# Side-chain chemistry at a minibinder interface

The target was a CDI immunity protein domain-containing protein from Laceyella.

Target sequence: MYNHKEQTYKIFYDDKEKKDFMKYYFWHIGDGYFIDALNNFKDKSGFGIECVGILFRDDFDEWEEYRCKEDEVSLIKDYPAAEEDTMGYLSFKDFYNCLIDHSKEYIKKYPEHEEEVCKLLREIKVSLDINT

Starting minibinder: SLANYPVYIDEEIGLEEQEESLVKERRRFKFLAEQYKGDPELNKEALEKVERFKEREEELLEELKKQ

Modelled complex:
């Protein structure tokens, strides 16, 4: 057998691992793509680089076994970016809270982009139907 | 040009594993299309590869359903 990955993703469930993924994700895509990623998330469109990404339900084909739900995103690190294909899930609410936290860090570096980032976060909040 | 971007699908592995590889390659090129929004030629090439991978995914899915 050529491929030993028995067609399954290793699913991580721990909140610490999800937060570690989000920190790695934004480091991985870099500051140059931060606003691009937010623009995609506004439209419920996934964004990633190479084998590391964040996907919405419509980024999957209907037959994909590990397709996320309509109110969550998938956190994906495929081989060879990880030792084996790994996937986690975040609710839209938890995902949005992560976006807020990482946007604060981005604005510290690029205060000239604050208005644009805050506008995008507001649009994402509406798009993801976050009512708190 | 995306001709330098390696694509690997091993036709010696089982159909289900080939399908998973195609899904991953489609995803990779979709990400590239997003990265190349400012370069119409590369964007177009990436999107064309996404479409070709989608066609191959559907072909293999039909084969899997016959089993």
């Amino acid at each position: 057998m050529y491929n030993h990955k028995e067609q399954t993703y290793k699913i991580f469930y721990d909140d610490k691992e999800k937060k570690d993924f989000m920190k790695y994700y934004f480091w991985h895509i870099g500051d140059g793509y931060f606003i691009d990623a937010l623009n995609n998330f506004k439209d419920k469109s996934g964004f990633g680089i190479e084998c590391v990404g964040i996907l919405f339900r419509d980024d999957f084909d209907e037959w994909e076994e590990y397709r996320c739900k309509e109110d969550e995103v998938s956190l994906i690190k495929d081989y060879p970016a990880a030792e084996e294909d790994t996937m986690g899930y975040l609710s839209f609410k938890d995902f949005y809270n992560c976006l807020i936290d990482h946007s604060k860090e981005y604005i510290k570096k690029y205060p000239e982009h604050e208005e644009e980032v805050c506008k995008l976060l507001r649009e994402i909040k509406v798009s993801l139907d976050i009512n708190t | 040009s995306l001709a330098n971007y390696p694509v690997y699908i091993d036709e010696e592995i089982g159909l289900e594993e080939q399908e998973e590889s195609l899904v991953k390659e489609r995803r990779r090129f979709k990400f590239l299309a997003e990265q190349y929004k400012g370069d119409p030629e590369l964007n177009k090439e990436a999107l064309e590869k996404v479409e070709r991978f989608k066609e191959r995914e559907e072909e293999l899915l039909e084969e899997l359903k016959k089993q």

All structures and binding changes here came from a model's predictions for each variant, not from measurements.

## The binder's first helix

The first mutant, Lys24His, ranked lower than the starting design, which remained the current lead. Lys24, in the binder's first helix, had rested against target Asp78 and formed a salt bridge with target Asp85. Histidine is shorter and mostly uncharged at neutral pH, so it probably suited this acidic patch less well, although the mutant could not be placed reliably on the target.

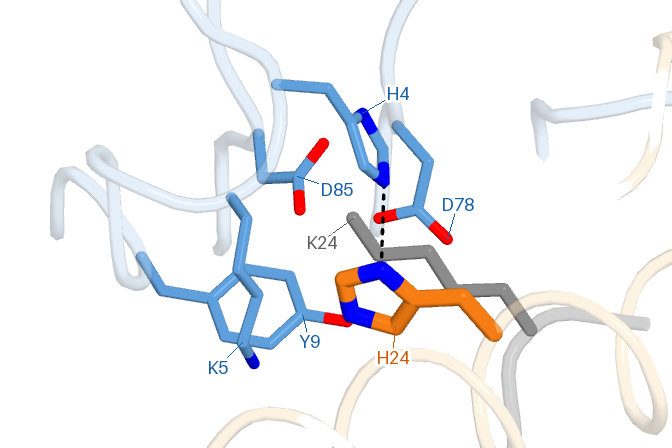
Lys24His is shown with the old side chain in gray, the new one in orange, and target His4, Lys5, Tyr9, Asp78 and Asp85 in blue. The close-ups each come from a single predicted structure, whose polar contacts are dashed; the description keeps to bonds found in a majority of the models.

With Phe31Val, predicted affinity decreased sharply. Farther along the same helix, the binder's Phe31 ring had lain across strand residues Phe47, Gly48, Ile49, Gly53 and Leu55 of the target. Glycines leave room for a broad ring to approach a sheet closely, and valine was probably too small to fill that space. The mutant gave no dependable bound structure and was dropped.

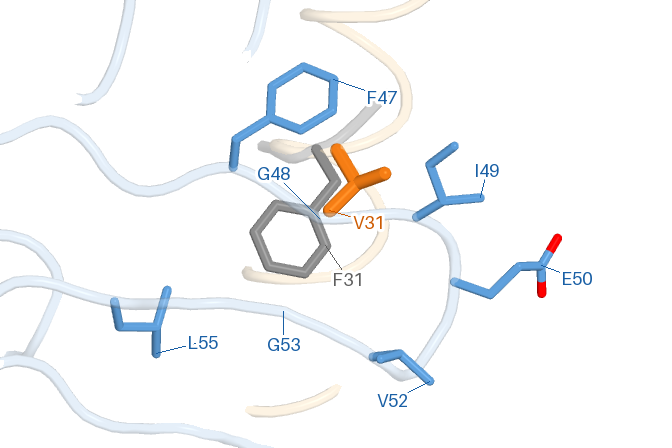
Phe31Val is overlaid on the earlier design's pose beside target Phe47, Gly48, Ile49, Gly53 and Leu55.

Gln35Ile was strongly disfavored by the calculation. One turn beyond Phe31, binder Gln35 had touched target Tyr33 and hydrogen-bonded to the backbone of target Gly48. Isoleucine cannot make that bond, and its branch close to the main chain may have fitted poorly. With the mutant's placement uncertain, these explanations could not be separated.

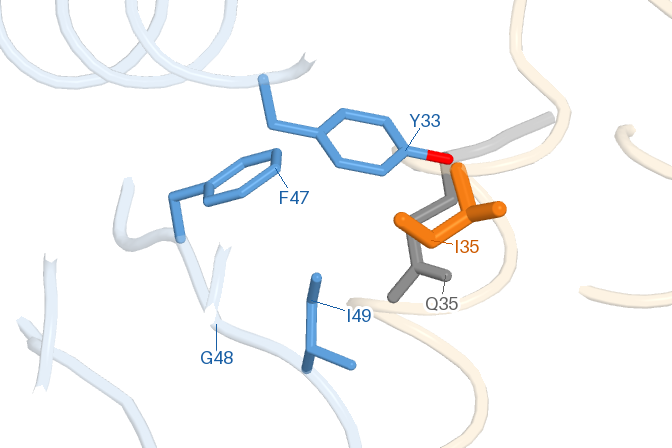
Gln35Ile is superimposed on the earlier design's pose near target Tyr33, Phe47, Gly48 and Ile49.

The double mutant Ile13Val and Phe31Trp was a far poorer predicted binder, and its position on the target was unresolved. Binder Ile13 lay in a loop without lasting target contact, making the ring substitution the likelier cause, though it was not tested alone. Tryptophan may have been too bulky for the surface that accommodated phenylalanine.

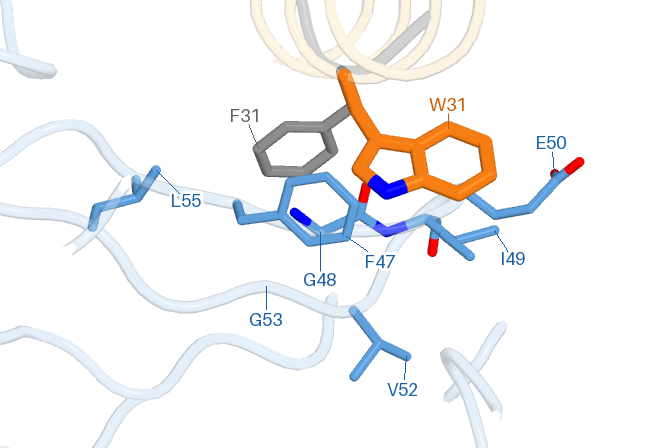
Phe31Trp is laid onto the earlier design's pose with target Phe47, Gly48, Ile49, Gly53 and Leu55.

Together, Val23Leu and Arg27Lys were predicted to weaken binding greatly. In the first helix, Val23 had contacted target Glu64. Binder Arg27 had hydrogen-bonded to target Tyr9, leaned on Leu55 and Ile76, and formed salt bridges with Glu64 and Asp78. Lysine keeps the charge but lacks arginine's flat guanidinium group, which can engage several partners at once. That loss was a plausible cause, but no trustworthy complex emerged, and the larger leucine could also have contributed.

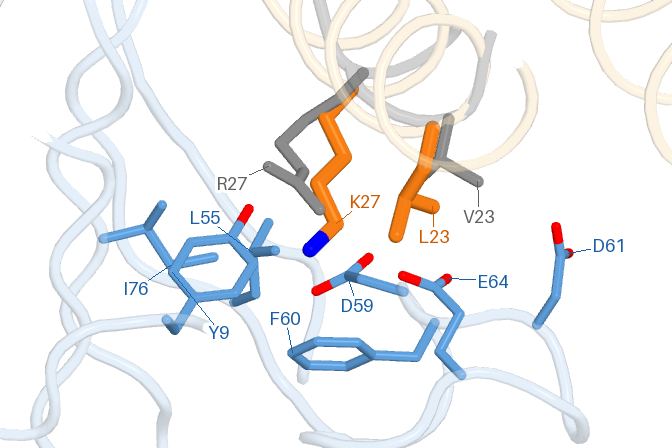
Val23Leu and Arg27Lys are overlaid on the earlier design's pose near target Tyr9, Leu55, Glu64 and Ile76.

Lys24Asn with Arg28His ranked far lower than the current lead. Asparagine removed the charge that had paired with target Asp85, while binder Arg28, a turn away, had only grazed target Glu50 and Cys51. Losing positive charge opposite an acidic surface offered a reasonable explanation, but the calculation settled on no clear binding arrangement.

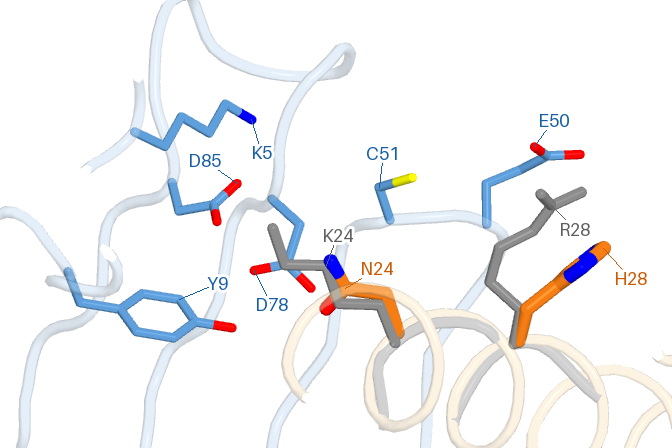
Lys24Asn and Arg28His are superimposed on the earlier design's pose with target Glu50, Cys51, Asp78 and Asp85.

Predicted affinity also decreased with Lys24Arg, leaving the starting design in the lead. Arginine preserved the positive charge that lysine had presented to target Asp78 and Asp85, so charge alone seemed insufficient. The size or shape of lysine may have mattered too, although the new contacts could not be modelled with confidence.

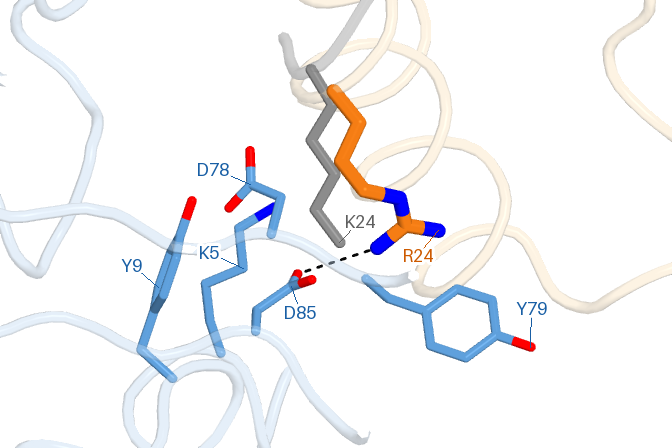
Lys24Arg appears with target Lys5, Tyr9, Asp78, Tyr79 and Asp85.

## The target's N-terminal segment and Glu50 loop

Glu20Arg ranked higher and became the current lead. In the first helix, Glu20 had lain against target Gln7, whereas Arg20 met target Thr8. Elsewhere, binder Lys24 gained close contact with target Asp85, and binder Lys54 formed a salt bridge with target Asp61. Arg20 made no salt bridge itself, so the benefit may have come from a better overall charge match or a small shift in how the binder sat.

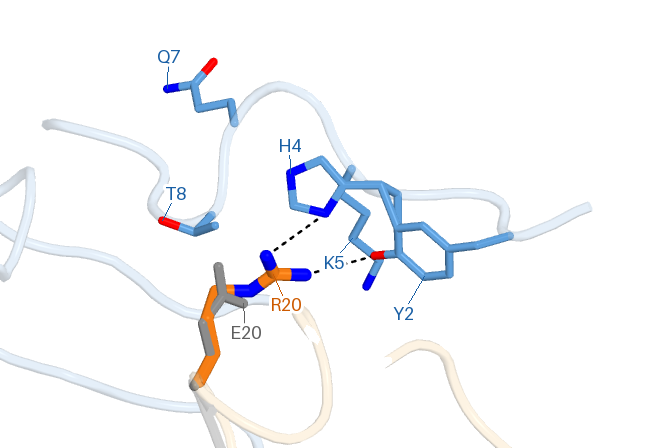
Glu20Arg is shown beside target Tyr2, His4, Lys5, Gln7 and Thr8.

Adding Tyr5Trp and Arg28Val to that lead was disfavored by the calculation. In the lead, target Glu50 had accepted a hydrogen bond from binder loop residue Tyr5 and formed a salt bridge with binder Arg28. Trp5 had no consistent partner, Val28 only brushed Glu50, and binder Lys24 lost its close packing with target Asp85. These losses may have explained the decline, and neither mutation was kept.

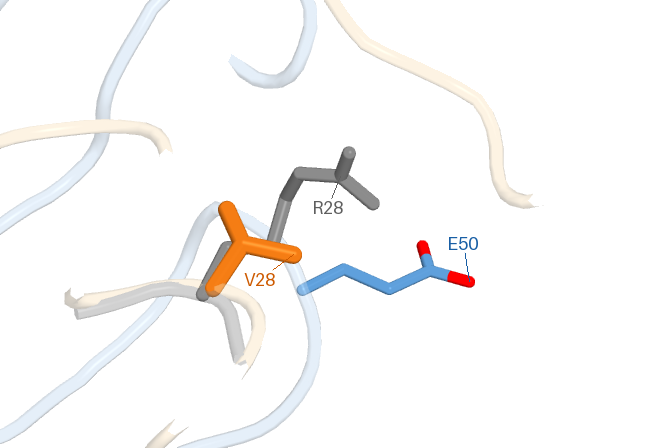
Arg28Val is shown next to target Glu50.

## Around target Asn40, Ser45 and Gly46

Glu34Asp was predicted to strengthen binding greatly, and it joined Arg20 in the current lead. Both side chains, late in the first helix, hydrogen-bonded to target Asn40 and touched target Phe47. The differences lay elsewhere: binder Lys30 gained hydrogen bonds to target Ser45 and the Gly46 backbone, and binder Arg26 bonded to the backbone of target Asp59. Aspartate is one methylene shorter, which may have let the helix settle closer. The binder's Tyr5 and Arg28 links to target Glu50 disappeared, suggesting that they were dispensable in this arrangement.

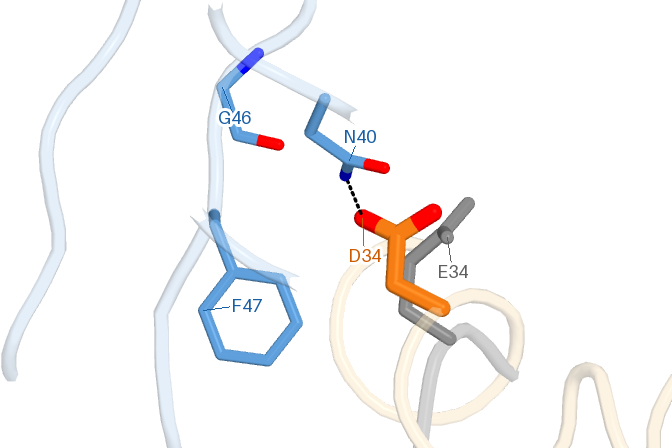
Glu34Asp appears with target Asn40, Gly46 and Phe47.

Lys30Pro ranked far lower than this new lead and yielded no reliable complex. Proline could not reproduce lysine's hydrogen bonds to target Ser45 and Gly46. It also lacks the backbone amide hydrogen needed within a helix, so it may have distorted the binder's main contact surface.

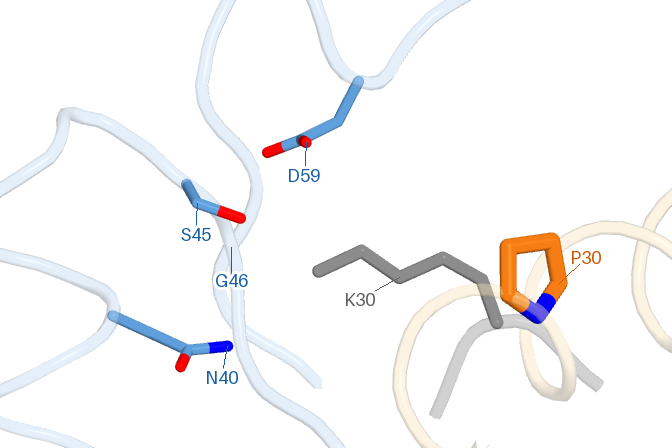
Lys30Pro is shown near target Asn40, Ser45, Gly46 and Asp59.

## The target's strands and Trp63 loop

Combining Arg20His with Arg27Val produced a large decrease in predicted affinity. In the current lead, binder Arg20 had only skimmed target His4, Glu6 and Gln7, while binder Arg27 had lain along target Leu55 and Ile76 and paired with Asp78. Valine offers neither that reach nor that charge, making position 27 the stronger suspect. However, the mutant's placement was uncertain, and it also removed the previously favored Arg20.

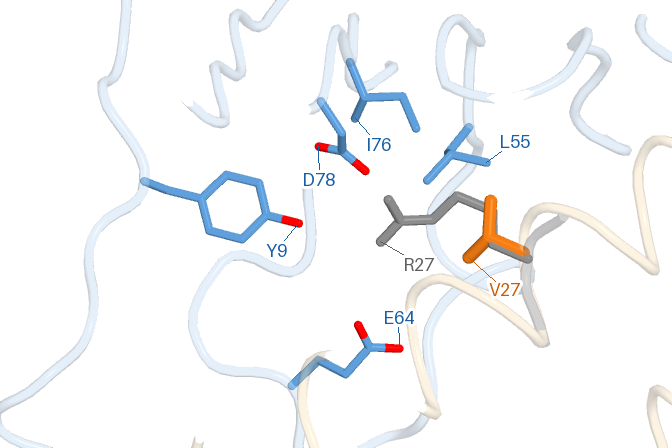
Arg27Val is overlaid on the earlier design's pose beside target Tyr9, Leu55, Glu64, Ile76 and Asp78.

Gln35Phe with Glu57Ile gave a much poorer predicted binder. Phe35 still touched target Tyr33 but lost glutamine's contact with target Ile49 and its bond to the Gly48 backbone. In the binder's second helix, Glu57 had touched target Trp63 and sat near the like-charged Asp61, whereas Ile57 made no persistent contact. Binder Leu61 and Leu64 also left target Tyr2, and binder Arg26 lost its bond to target Asp59. An ill-fitting ring at position 35 was a possible cause, but this pair did not isolate it.

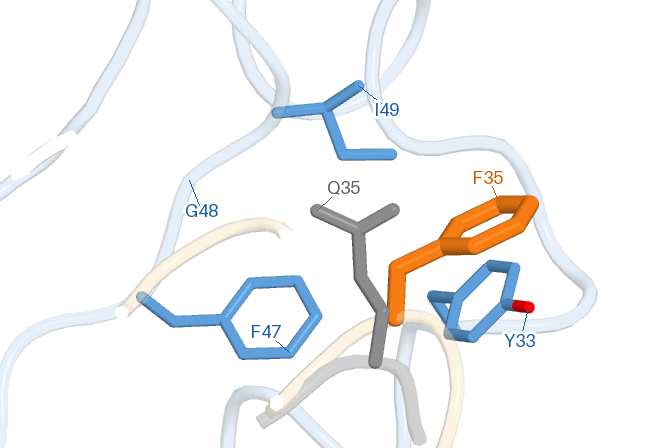
Gln35Phe appears with target Tyr33, Phe47, Gly48 and Ile49.

Glu19Ile with Glu57Ile was favored by the calculation, and both mutations entered the current lead. In the first helix, Ile19 lay against target Trp63 as glutamate had, but offered the ring a fully nonpolar partner. Ile57 made only glancing contact with target Asp61 and Trp63, and no longer held a negative charge near Asp61. Better hydrophobic contact, reduced repulsion or both may have helped. The gain came even though binder Arg26 lost its links to target Asp59 and Glu64, and binder Arg27 its contact with target Ile76.

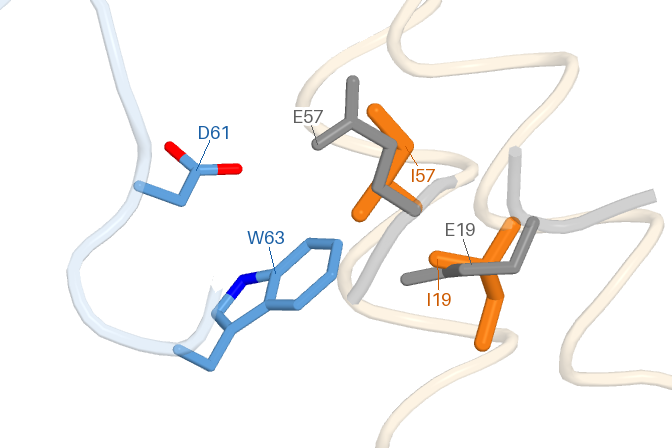
Glu19Ile and Glu57Ile are shown with target Asp61 and Trp63.

Gln35Leu with Tyr36Val left predicted affinity about the same, so the lead was retained. Leu35 kept glutamine's contacts with target Tyr33 and Ile49 and added Phe47, while neither residue at neighboring binder position 36 engaged the target steadily. Binder Arg27 regained target Ile76, but hydrogen bonds were lost from binder Lys30 to target Ser45 and Gly46, and from binder Lys37 to target Asn40. Added packing may have offset those losses. Gln35 already lacked its bond to target Gly48 in this lead, so shape may have mattered more here than polarity.

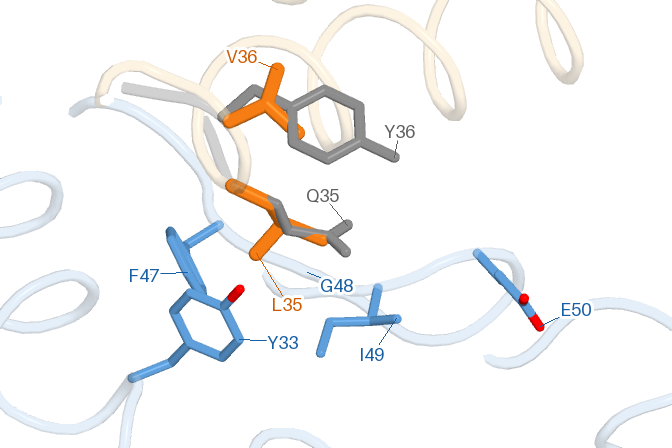
Gln35Leu and Tyr36Val appear beside target Tyr33, Phe47, Gly48, Ile49 and Glu50.

Arg27Asn with Phe31Gln ranked far lower than the current lead. Binder Arg27 had engaged target Tyr9, Leu55 and Asp78, but Asn27 scarcely reached Tyr9 and Asp78. Gln31 retained target Gly48 and Ile49 and hydrogen-bonded to the Glu50 and Cys51 backbone, yet lost Phe47, Gly53 and Leu55. Binder Ile19 moved from target Trp63 to Glu6, and binder Lys30 lost its hydrogen bonds. The new polar contacts apparently could not compensate for this wider disruption.

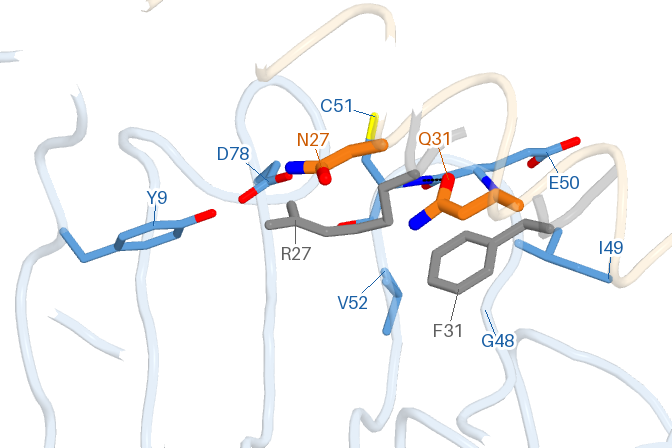
Arg27Asn and Phe31Gln are shown with target Tyr9, Gly48, Ile49, Glu50, Cys51 and Asp78.

## The interface as a whole

The best design of the series carried Glu19Ile, Glu20Arg, Glu34Asp and Glu57Ile. It ranked far higher than the start, and its interface was predicted with confidence.

Final minibinder: SLANYPVYIDEEIGLEEQIRSLVKERRRFKFLADQYKGDPELNKEALEKVERFKERIEELLEELKKQ

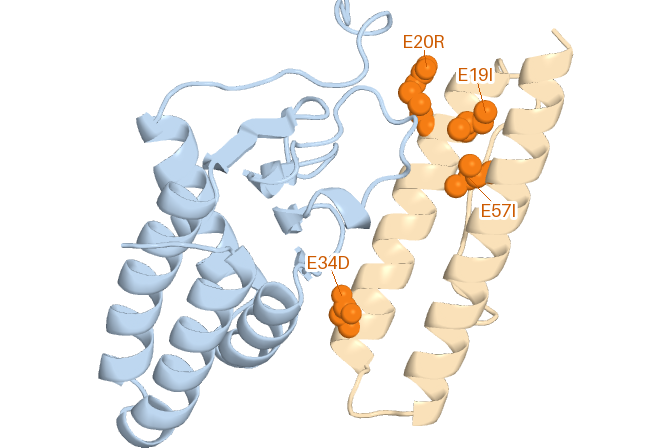
The whole final complex is shown with the target in pale blue, the binder in pale orange, and side chains that differ from the start as orange spheres.

The predictions favored an interface carried by the binder's first helix, with Phe31 covering the target's strands and Arg27 reaching target Tyr9, Leu55 and Asp78. Around them, binder Lys24 and Arg26 paired with target Asp85 and Asp61, Lys30 bonded to the target's Ser45 and Gly46 loop, and the short Asp34 met target Asn40. Arginine was preferred to glutamate at binder position 20, and isoleucines at 19 and 57 were jointly preferred to glutamates near target Trp63 and Asp61. Binder position 35 accommodated glutamine or, alongside Tyr36Val, leucine.

The calculations argued against histidine or arginine at binder position 24, proline at 30, valine at 31 and isoleucine at 35. Every mutant that replaced Arg27 or Phe31 ranked far lower, although most carried a second mutation. Overall, the predictions favored preserving that central arginine and aromatic ring while adjusting side-chain length and reducing negative charge around them.